Client: The target is a nucleotidyltransferase family protein from Methylobacterium currus.

Target sequence: MRHEDDRGGAAAADEAETAAALAQFTSDARRHYGARLLDLYLFGSRARGDARPDSDADVAVILADGAWRIIDEARVLADLSYDRLIEDGLDIQAHPVSQSAWNDPALHPNPALVRAMRRDARLIEGARRRNFGSGPRRPWPRPGSCSRQAARTARSAAPTPPPSRPCG

Starting minibinder: MEEKREKARRAKVKLLMLMALMMSWMKEDKKDAGDDDDNDDDFIENIREFIVLIEEELEKYIKLLKEAEQ

The two are predicted to dock like this:
């Protein structure tokens, strides 16, 4: 009574498990970041549809501009990713990206990386911050949005921010 | 005993995740070499910051390994 190769249903189940893990990661990130979390995008091999079952999931985490550093948020996101690896078996490689750098890759320290993300990007379902007003469907970049001074001074210098924010 | 092993495992996995993230940065840099001089300085500084982070996580892992040996 064994039909081991009757059907390849494992690929569909793996996609459903992957989507559930990404949804939980999104929920965890929203709990940590609140309104600072704007969007999450899947990119890389899983977004292109050519991933192996044990490939990592590359995720761009779009954060509102502010006085934060990429490495501080990468540490936070790696901690959230660990929970998904242990609980769901999905290795999420999460990349924090500011809203300004997502909209203009030249503002990111590695513009080629952001351009590659944007080429493959697929919005993770349930991750998009919805505008409940009648405005445009996607957020528009604001000219001179514009708290550049705080971001510049904090970004370049700060060995100081301890990772003392609650992550829970 | 089991808790100390789990803490060491968590530290090891987080270390490997952060190393993979840094390698992802370095891999994409090859495709846009020479795009902008200002970005080269920012890129190098961010790699230095990643290395500091990785060293910090490595020290955590080493400490937990030593505690698990007792």
């Amino acid at each position: 009574m064994r039909h081991e190769d009757d059907r390849g249903g494992a690929a569909a189940a793996d996609e459903a498990e992957t989507a559930a893990a990404l949804a939980q990661f999104t929920s965890d990130a929203r709990r940590h970041y609140g309104a600072r979390l704007l969007d999450l995008y899947l990119f890389g091999s899983r977004a292109r549809g050519d991933a192996r079952p044990d490939s990592d999931a590359d995720v761009a985490v779009i954060l509102a501009d502010g006085a934060w550093r990429i490495i501080d948020e990468a540490r936070v996101l790696a901690d959230l990713s660990y929970d998904r690896l242990i609980e769901d078996g999905l290795d999420i490689q999460a990349h924090p990206v500011s809203q300004s750098a997502w909209n203009d890759p030249a503002l990111h320290p590695n513009p080629a990386l952001v351009r590659a993300m944007r080429r493959d990007a697929r919005l993770i379902e349930g991750a998009r911050r919805r505008n409940f007003g009648s405005g445009p469907r996607r957020p528009w970049p604001r000219p001179g949005s514009c708290s550049r001074q705080a971001a510049r001074t904090a970004r370049s210098a700060a060995p100081t921010p301890p990772p003392s924010r609650p992550c829970g | 005993m089991e808790e100390k092993r789990e803490k060491a495992r968590r530290a090891k996995v987080k270390l490997l995740m952060l190393m993979a993230l840094m390698m992802s940065w370095m891999k994409e840099d090859k495709k846009d070499a020479g795009d902008d001089d200002d970005n080269d300085d920012d890129f190098i500084e961010n790699i230095r910051e990643f290395i500091v982070l990785i060293e910090e996580e490595l020290e955590k892992y080493i400490k937990l390994l030593k505690e698990a040996e007792q």

Consultant: All structures and effects on binding here are computed, not measured, and reflect how a predictive model judges the interface.

Client: What happens with binder Phe43 to Trp, in the second helix?

Consultant: The calculation disfavors it, so the starting design remains the reference. Phenylalanine rests against target Asn110, whereas tryptophan finds no lasting partner, and binder Asn39 loses target Pro111. The larger ring may fit poorly beside this target loop.

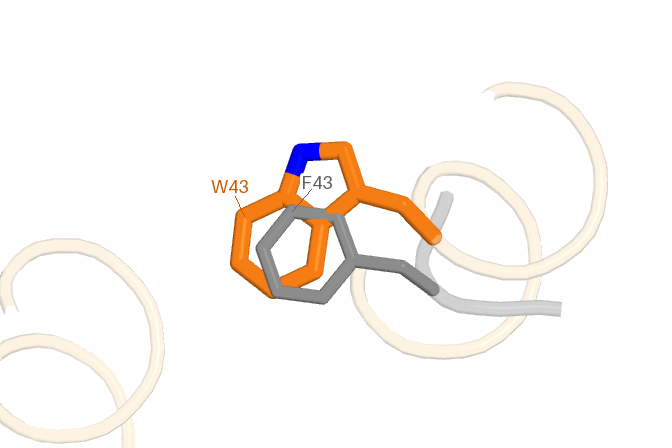
Phe43 to Trp, with the old binder overlaid on the new pose, old side chain gray and new orange; target residues, blue elsewhere, are too distant to draw. Each close-up shows one of several predicted models, with close polar atoms joined by dashes; a bond that most other predictions lack is treated as absent in the text.

Client: And Trp25 to Thr, in the binder's first helix?

Consultant: The calculation has no real preference, and Trp25 stays. Tryptophan lies against target Ile70, His108, Pro109, Asn110 and Leu113; threonine keeps only the backbone hydrogen bond to Asn110. The contacts don't explain why losing that packing costs so little.

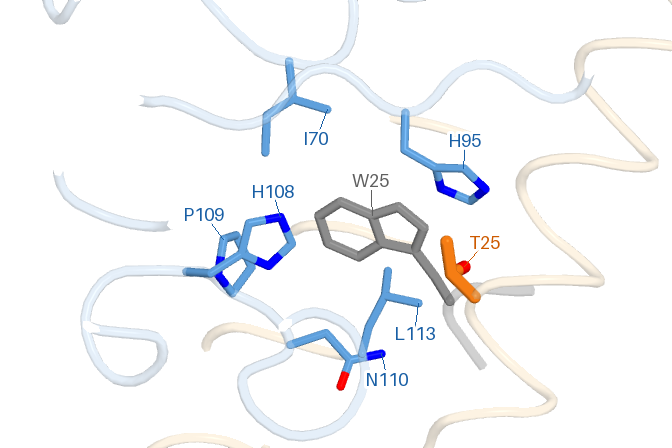
Trp25 to Thr, with target Ile70, His108, Pro109, Asn110 and Leu113.

Client: What about Phe43 to Ser with Leu53 to Ala, both in the second helix?

Consultant: This step is favored and becomes the reference. Serine only grazes target Pro109 and Asn110, while alanine keeps leucine's contacts with target Ile71 and Arg75. Smaller side chains may let the helix settle more comfortably, though neither replacement can be credited alone.

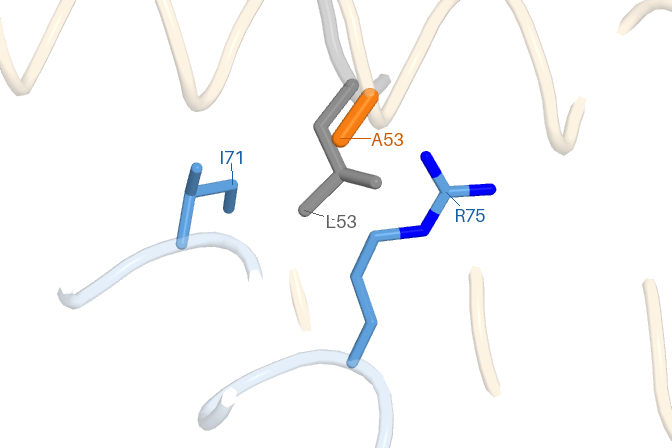
Leu53 to Ala, beside target Ile71 and Arg75.

Client: How do Asp42 to Glu and Glu56 to Arg fare, along that helix?

Consultant: They are strongly disfavored and dropped. Either acid at binder position 42 touches target Pro109, but at 56 a salt bridge with target Arg75 gives way to neighboring positive charges. Repulsion is a plausible cause, although the step doesn't isolate it.

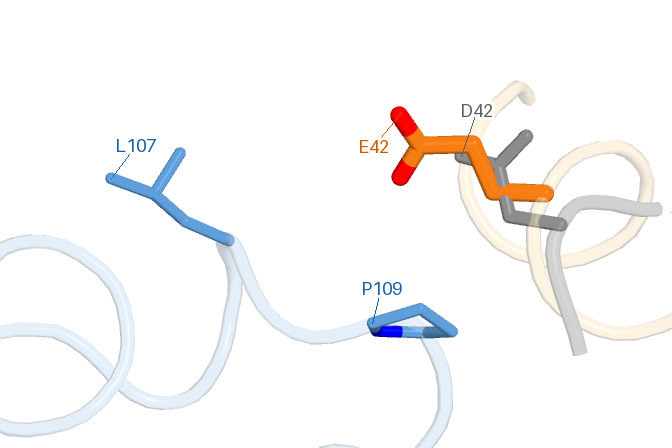
Asp42 to Glu, near target Leu107 and Pro109.

Client: What does Glu28 to Ile do in the first helix?

Consultant: It is disfavored by the calculation, so glutamate stays. Glu28 lies against target Ala112 and Leu113; isoleucine holds neither, and binder Trp25 loses packing against target Asn110 and Leu113. A shorter, branched side chain may lack the reach needed here.

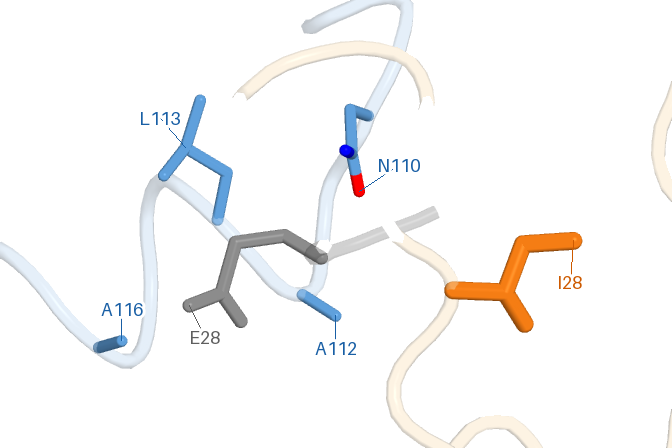
Glu28 to Ile, with target Asn110, Ala112, Leu113 and Ala116.

Client: And Asp40 to Arg with Glu57 to Leu, in the second helix?

Consultant: The calculation heavily disfavors the pair, and the reference holds. Binder Asp40 has no stable target partner, while Glu57 forms a salt bridge with target Arg75. Leucine cannot make that bridge, which may matter, but the variant cannot be placed reliably, so its contacts are unknown.

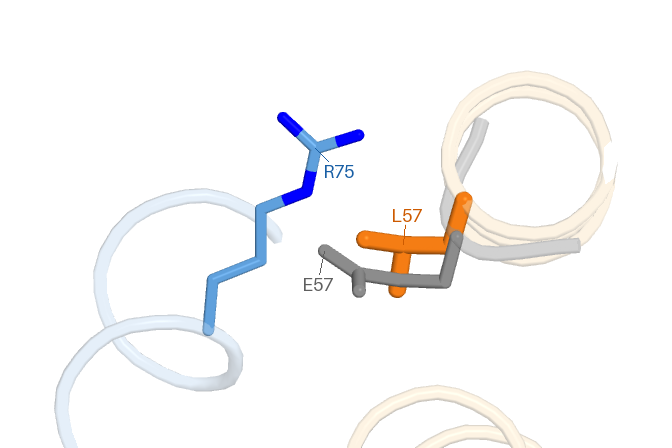
Glu57 to Leu, with target Arg75.

Client: What comes of Arg10 to Leu with Trp25 to Ser, in the first helix?

Consultant: This step is strongly disfavored too, and is discarded. In the reference, Arg10 forms salt bridges with target Asp79 and Asp83 and leans on Tyr82, while Trp25 covers the target loop around Pro109. The replacements remove both the charge and the broad ring, but with the variant's placement uncertain, their effects can't be separated.

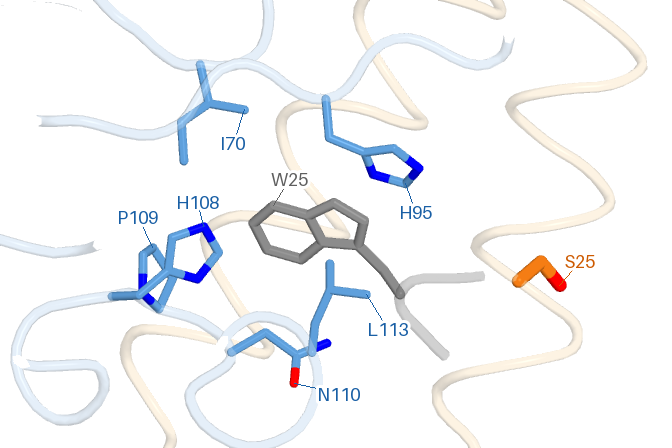
Trp25 to Ser, overlaid on the earlier design's pose, with target Ile70, His108, Pro109, Asn110 and Leu113.

Client: How about Lys14 to Val, also in the first helix?

Consultant: It is neither favored nor disfavored, so Lys14 remains. Valine still touches target Ala78 and Asp79 but gives up the salt bridge to Asp79. That bridge seems dispensable, perhaps because binder Arg10 pairs with the same acid.

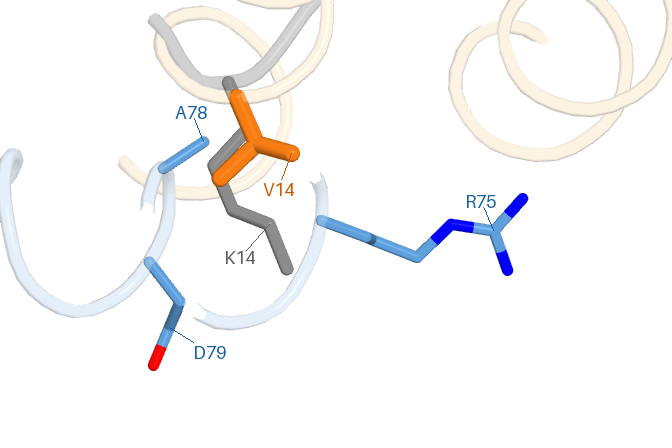
Lys14 to Val, near target Arg75, Ala78 and Asp79.

Client: And Lys7 to Glu, earlier in that helix?

Consultant: The calculation favors it, and it joins the reference. Neither side chain makes lasting contact with the target, so the contacts offer no explanation. Glutamate might stabilize a binder stretch rich in lysine and arginine, but that is conjecture.

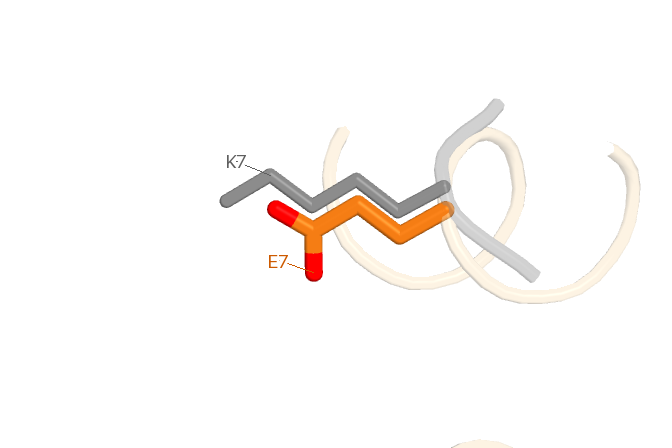
Lys7 to Glu, with no target residue near enough to draw.

Client: What if Arg10 to Trp is combined with Lys14 to Val?

Consultant: That is heavily disfavored and is not kept. The variant has no dependable placement, and neither new side chain can supply the reference's salt bridges to target Asp79 and Asp83. Since Val14 alone is tolerated in the previous reference, suspicion falls on replacing Arg10, or on removing both charges together.

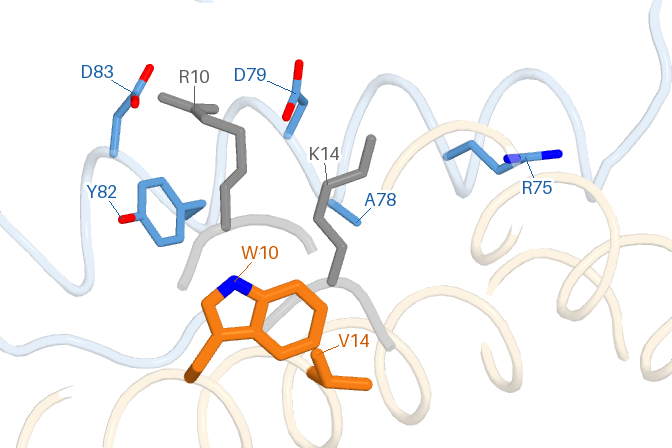
Arg10 to Trp and Lys14 to Val, overlaid on the earlier design's pose, with target Ala78, Asp79, Tyr82 and Asp83.

Client: What about Glu49 to Leu with Ala53 to Val, in the second helix?

Consultant: The pair is disfavored by a wide margin, leaving the reference unchanged. Leucine still meets target Ile71 but loses glutamate's salt bridge to target Arg69. Valine touches Ile71 and Arg75 as alanine does. Lost charge pairing, crowding or valine's poorer helix propensity could each contribute.

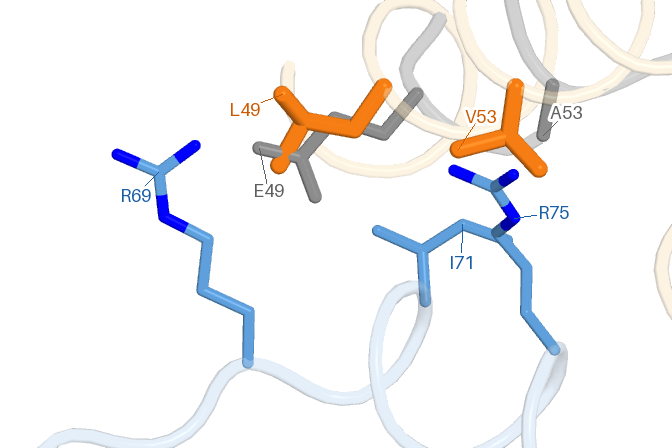
Glu49 to Leu and Ala53 to Val, with target Arg69, Ile71 and Arg75.

Client: And Ser24 to Phe with Asp29 to Phe, in the first helix?

Consultant: The calculation favors this step, and both carry forward. Binder position 24 trades a hydrogen bond with target Gln93 for packing against the target's Phe43, His95 and Leu113. Position 29 only brushes target Asn110, before and after. Binder Asn39 also gains hydrogen bonds to the target backbone at Ala106 and His108. The ring at 24 plausibly fills a partly aromatic patch, though its effect is not isolated.

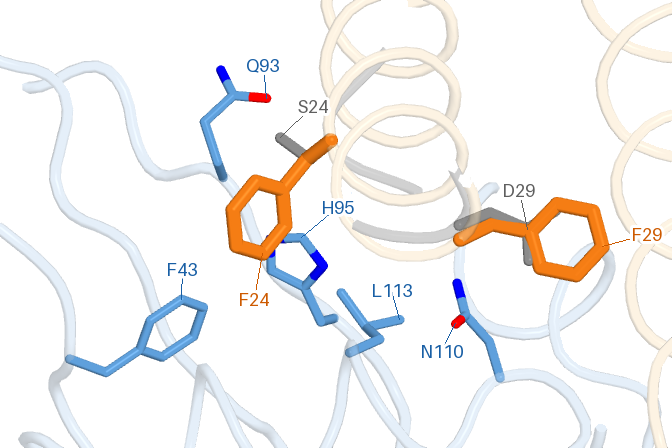
Ser24 to Phe and Asp29 to Phe, with target Phe43, Gln93, His95, Asn110 and Leu113.

Client: How do Met17 to Lys and Trp25 to Asn fare, on the same helix?

Consultant: They are disfavored, and neither is retained. Lysine gives up methionine's contact with target Ser81 but adds a salt bridge to Asp91 and hydrogen bonds with Ile92 and Gln93. Asparagine loses tryptophan's packing, and binder Lys14 loses its bridge to target Asp79. The new polar contacts apparently fail to compensate.

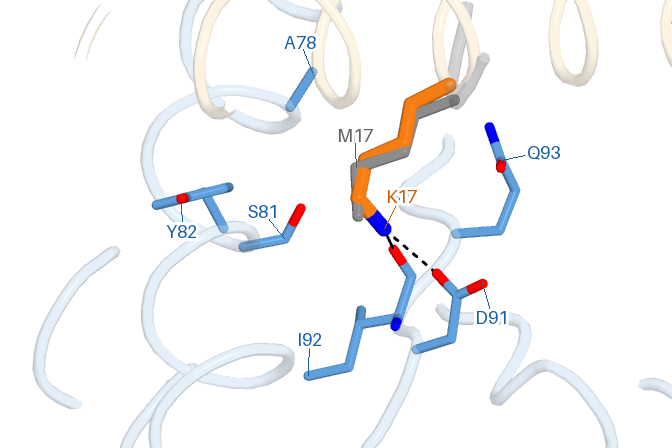
Met17 to Lys, with target Ala78, Ser81, Asp91, Ile92 and Gln93.

Client: What happens with Asp42 to Lys and Lys60 to Ile, in the second helix?

Consultant: The calculation disfavors them, so the reference stands. Binder position 42 still touches target Pro109, and 60 has no regular partner either way. Nearby, binder Asn39 loses its hydrogen bonds to target Ala106 and His108, suggesting an indirect cost.

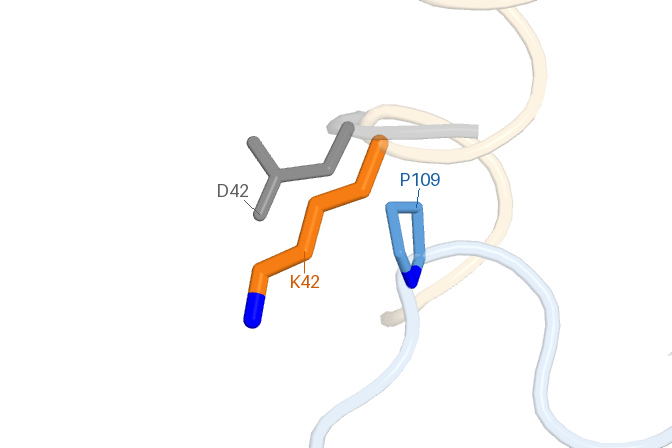
Asp42 to Lys, beside target Pro109.

Client: And Asp38 to Glu, in the binder's loop, with Ser43 to Asn?

Consultant: They come out about level with the reference and are not adopted. Neither acid at 38 engages the target. Asparagine rests against target Pro109 and Asn110, which serine only skims, and hydrogen bonds to the Pro109 backbone. The cost of shedding water may offset those gains.

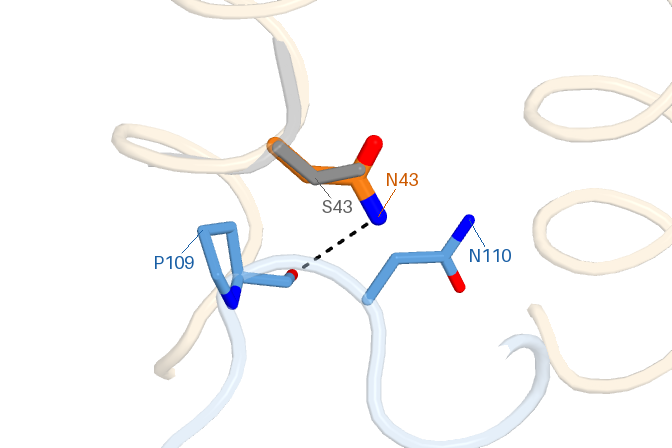
Ser43 to Asn, with target Pro109 and Asn110.

Client: What does Trp25 to Asn do alone?

Consultant: It is disfavored by the calculation, and Trp25 stays. The backbone hydrogen bond to target Asn110 survives, but packing against Ile70, Leu113 and the Pro109 loop disappears. Threonine loses that packing without penalty in the starting design, so size alone is no explanation; asparagine's own properties or the changed surroundings may matter.

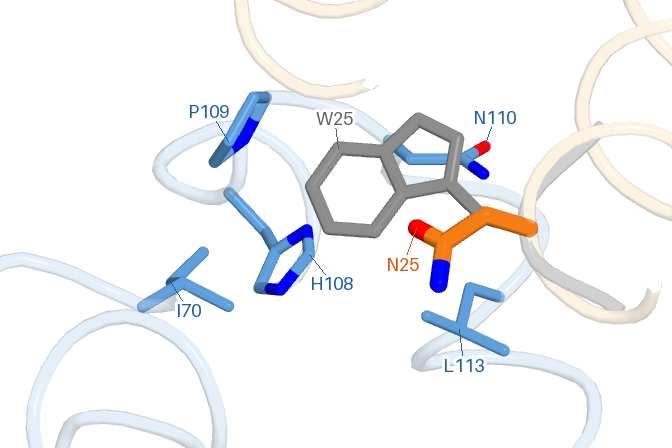
Trp25 to Asn, with target Ile70, His108, Pro109, Asn110 and Leu113.

Client: Which design is best overall?

Consultant: The one carrying Lys7 to Glu, Ser24 to Phe, Asp29 to Phe, Phe43 to Ser and Leu53 to Ala. It is strongly favored over the start, and its interface is predicted with confidence.

Final sequence: MEEKREEARRAKVKLLMLMALMMFWMKEFKKDAGDDDDNDDDSIENIREFIVAIEEELEKYIKLLKEAEQ

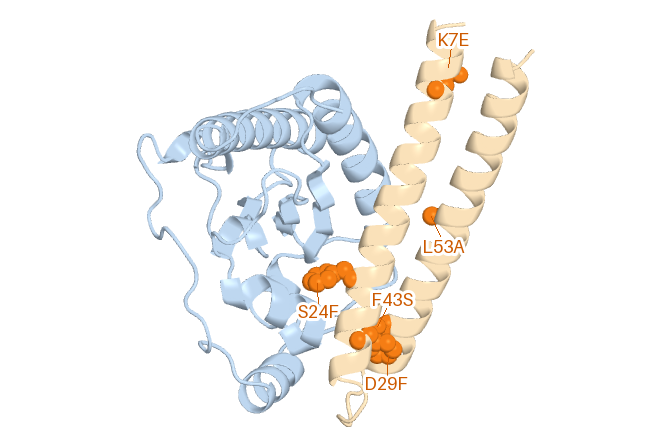
The final complex, with target pale blue, binder pale orange and side chains that differ from the start as orange spheres.

Client: So what does this target want from a binder?

Consultant: The predictions favor complementary charges around a nonpolar center. Binder Arg10 faces target Asp79 and Asp83, Glu49 faces target Arg69, and Glu56 and Glu57 face target Arg75. Every step removing one of these binder charges is strongly disfavored, though each includes a second replacement.

In the center, the favored binder has Met17, Leu18 and Leu21, with aromatic rings at 24 and 25 against target His95, Leu113 and the Pro109 loop. Glu28 reaches target Ala112 and Leu113, and Asn39 hydrogen bonds to the target backbone. Small residues at binder positions 43 and 53 are favored together, and glutamate is favored at 7, away from the interface.

The predictions argue against tryptophan at 43, isoleucine at 28, asparagine at 25 and, probably, positive charge beside target Arg75. Extra polar contacts alone do not guarantee better predicted binding.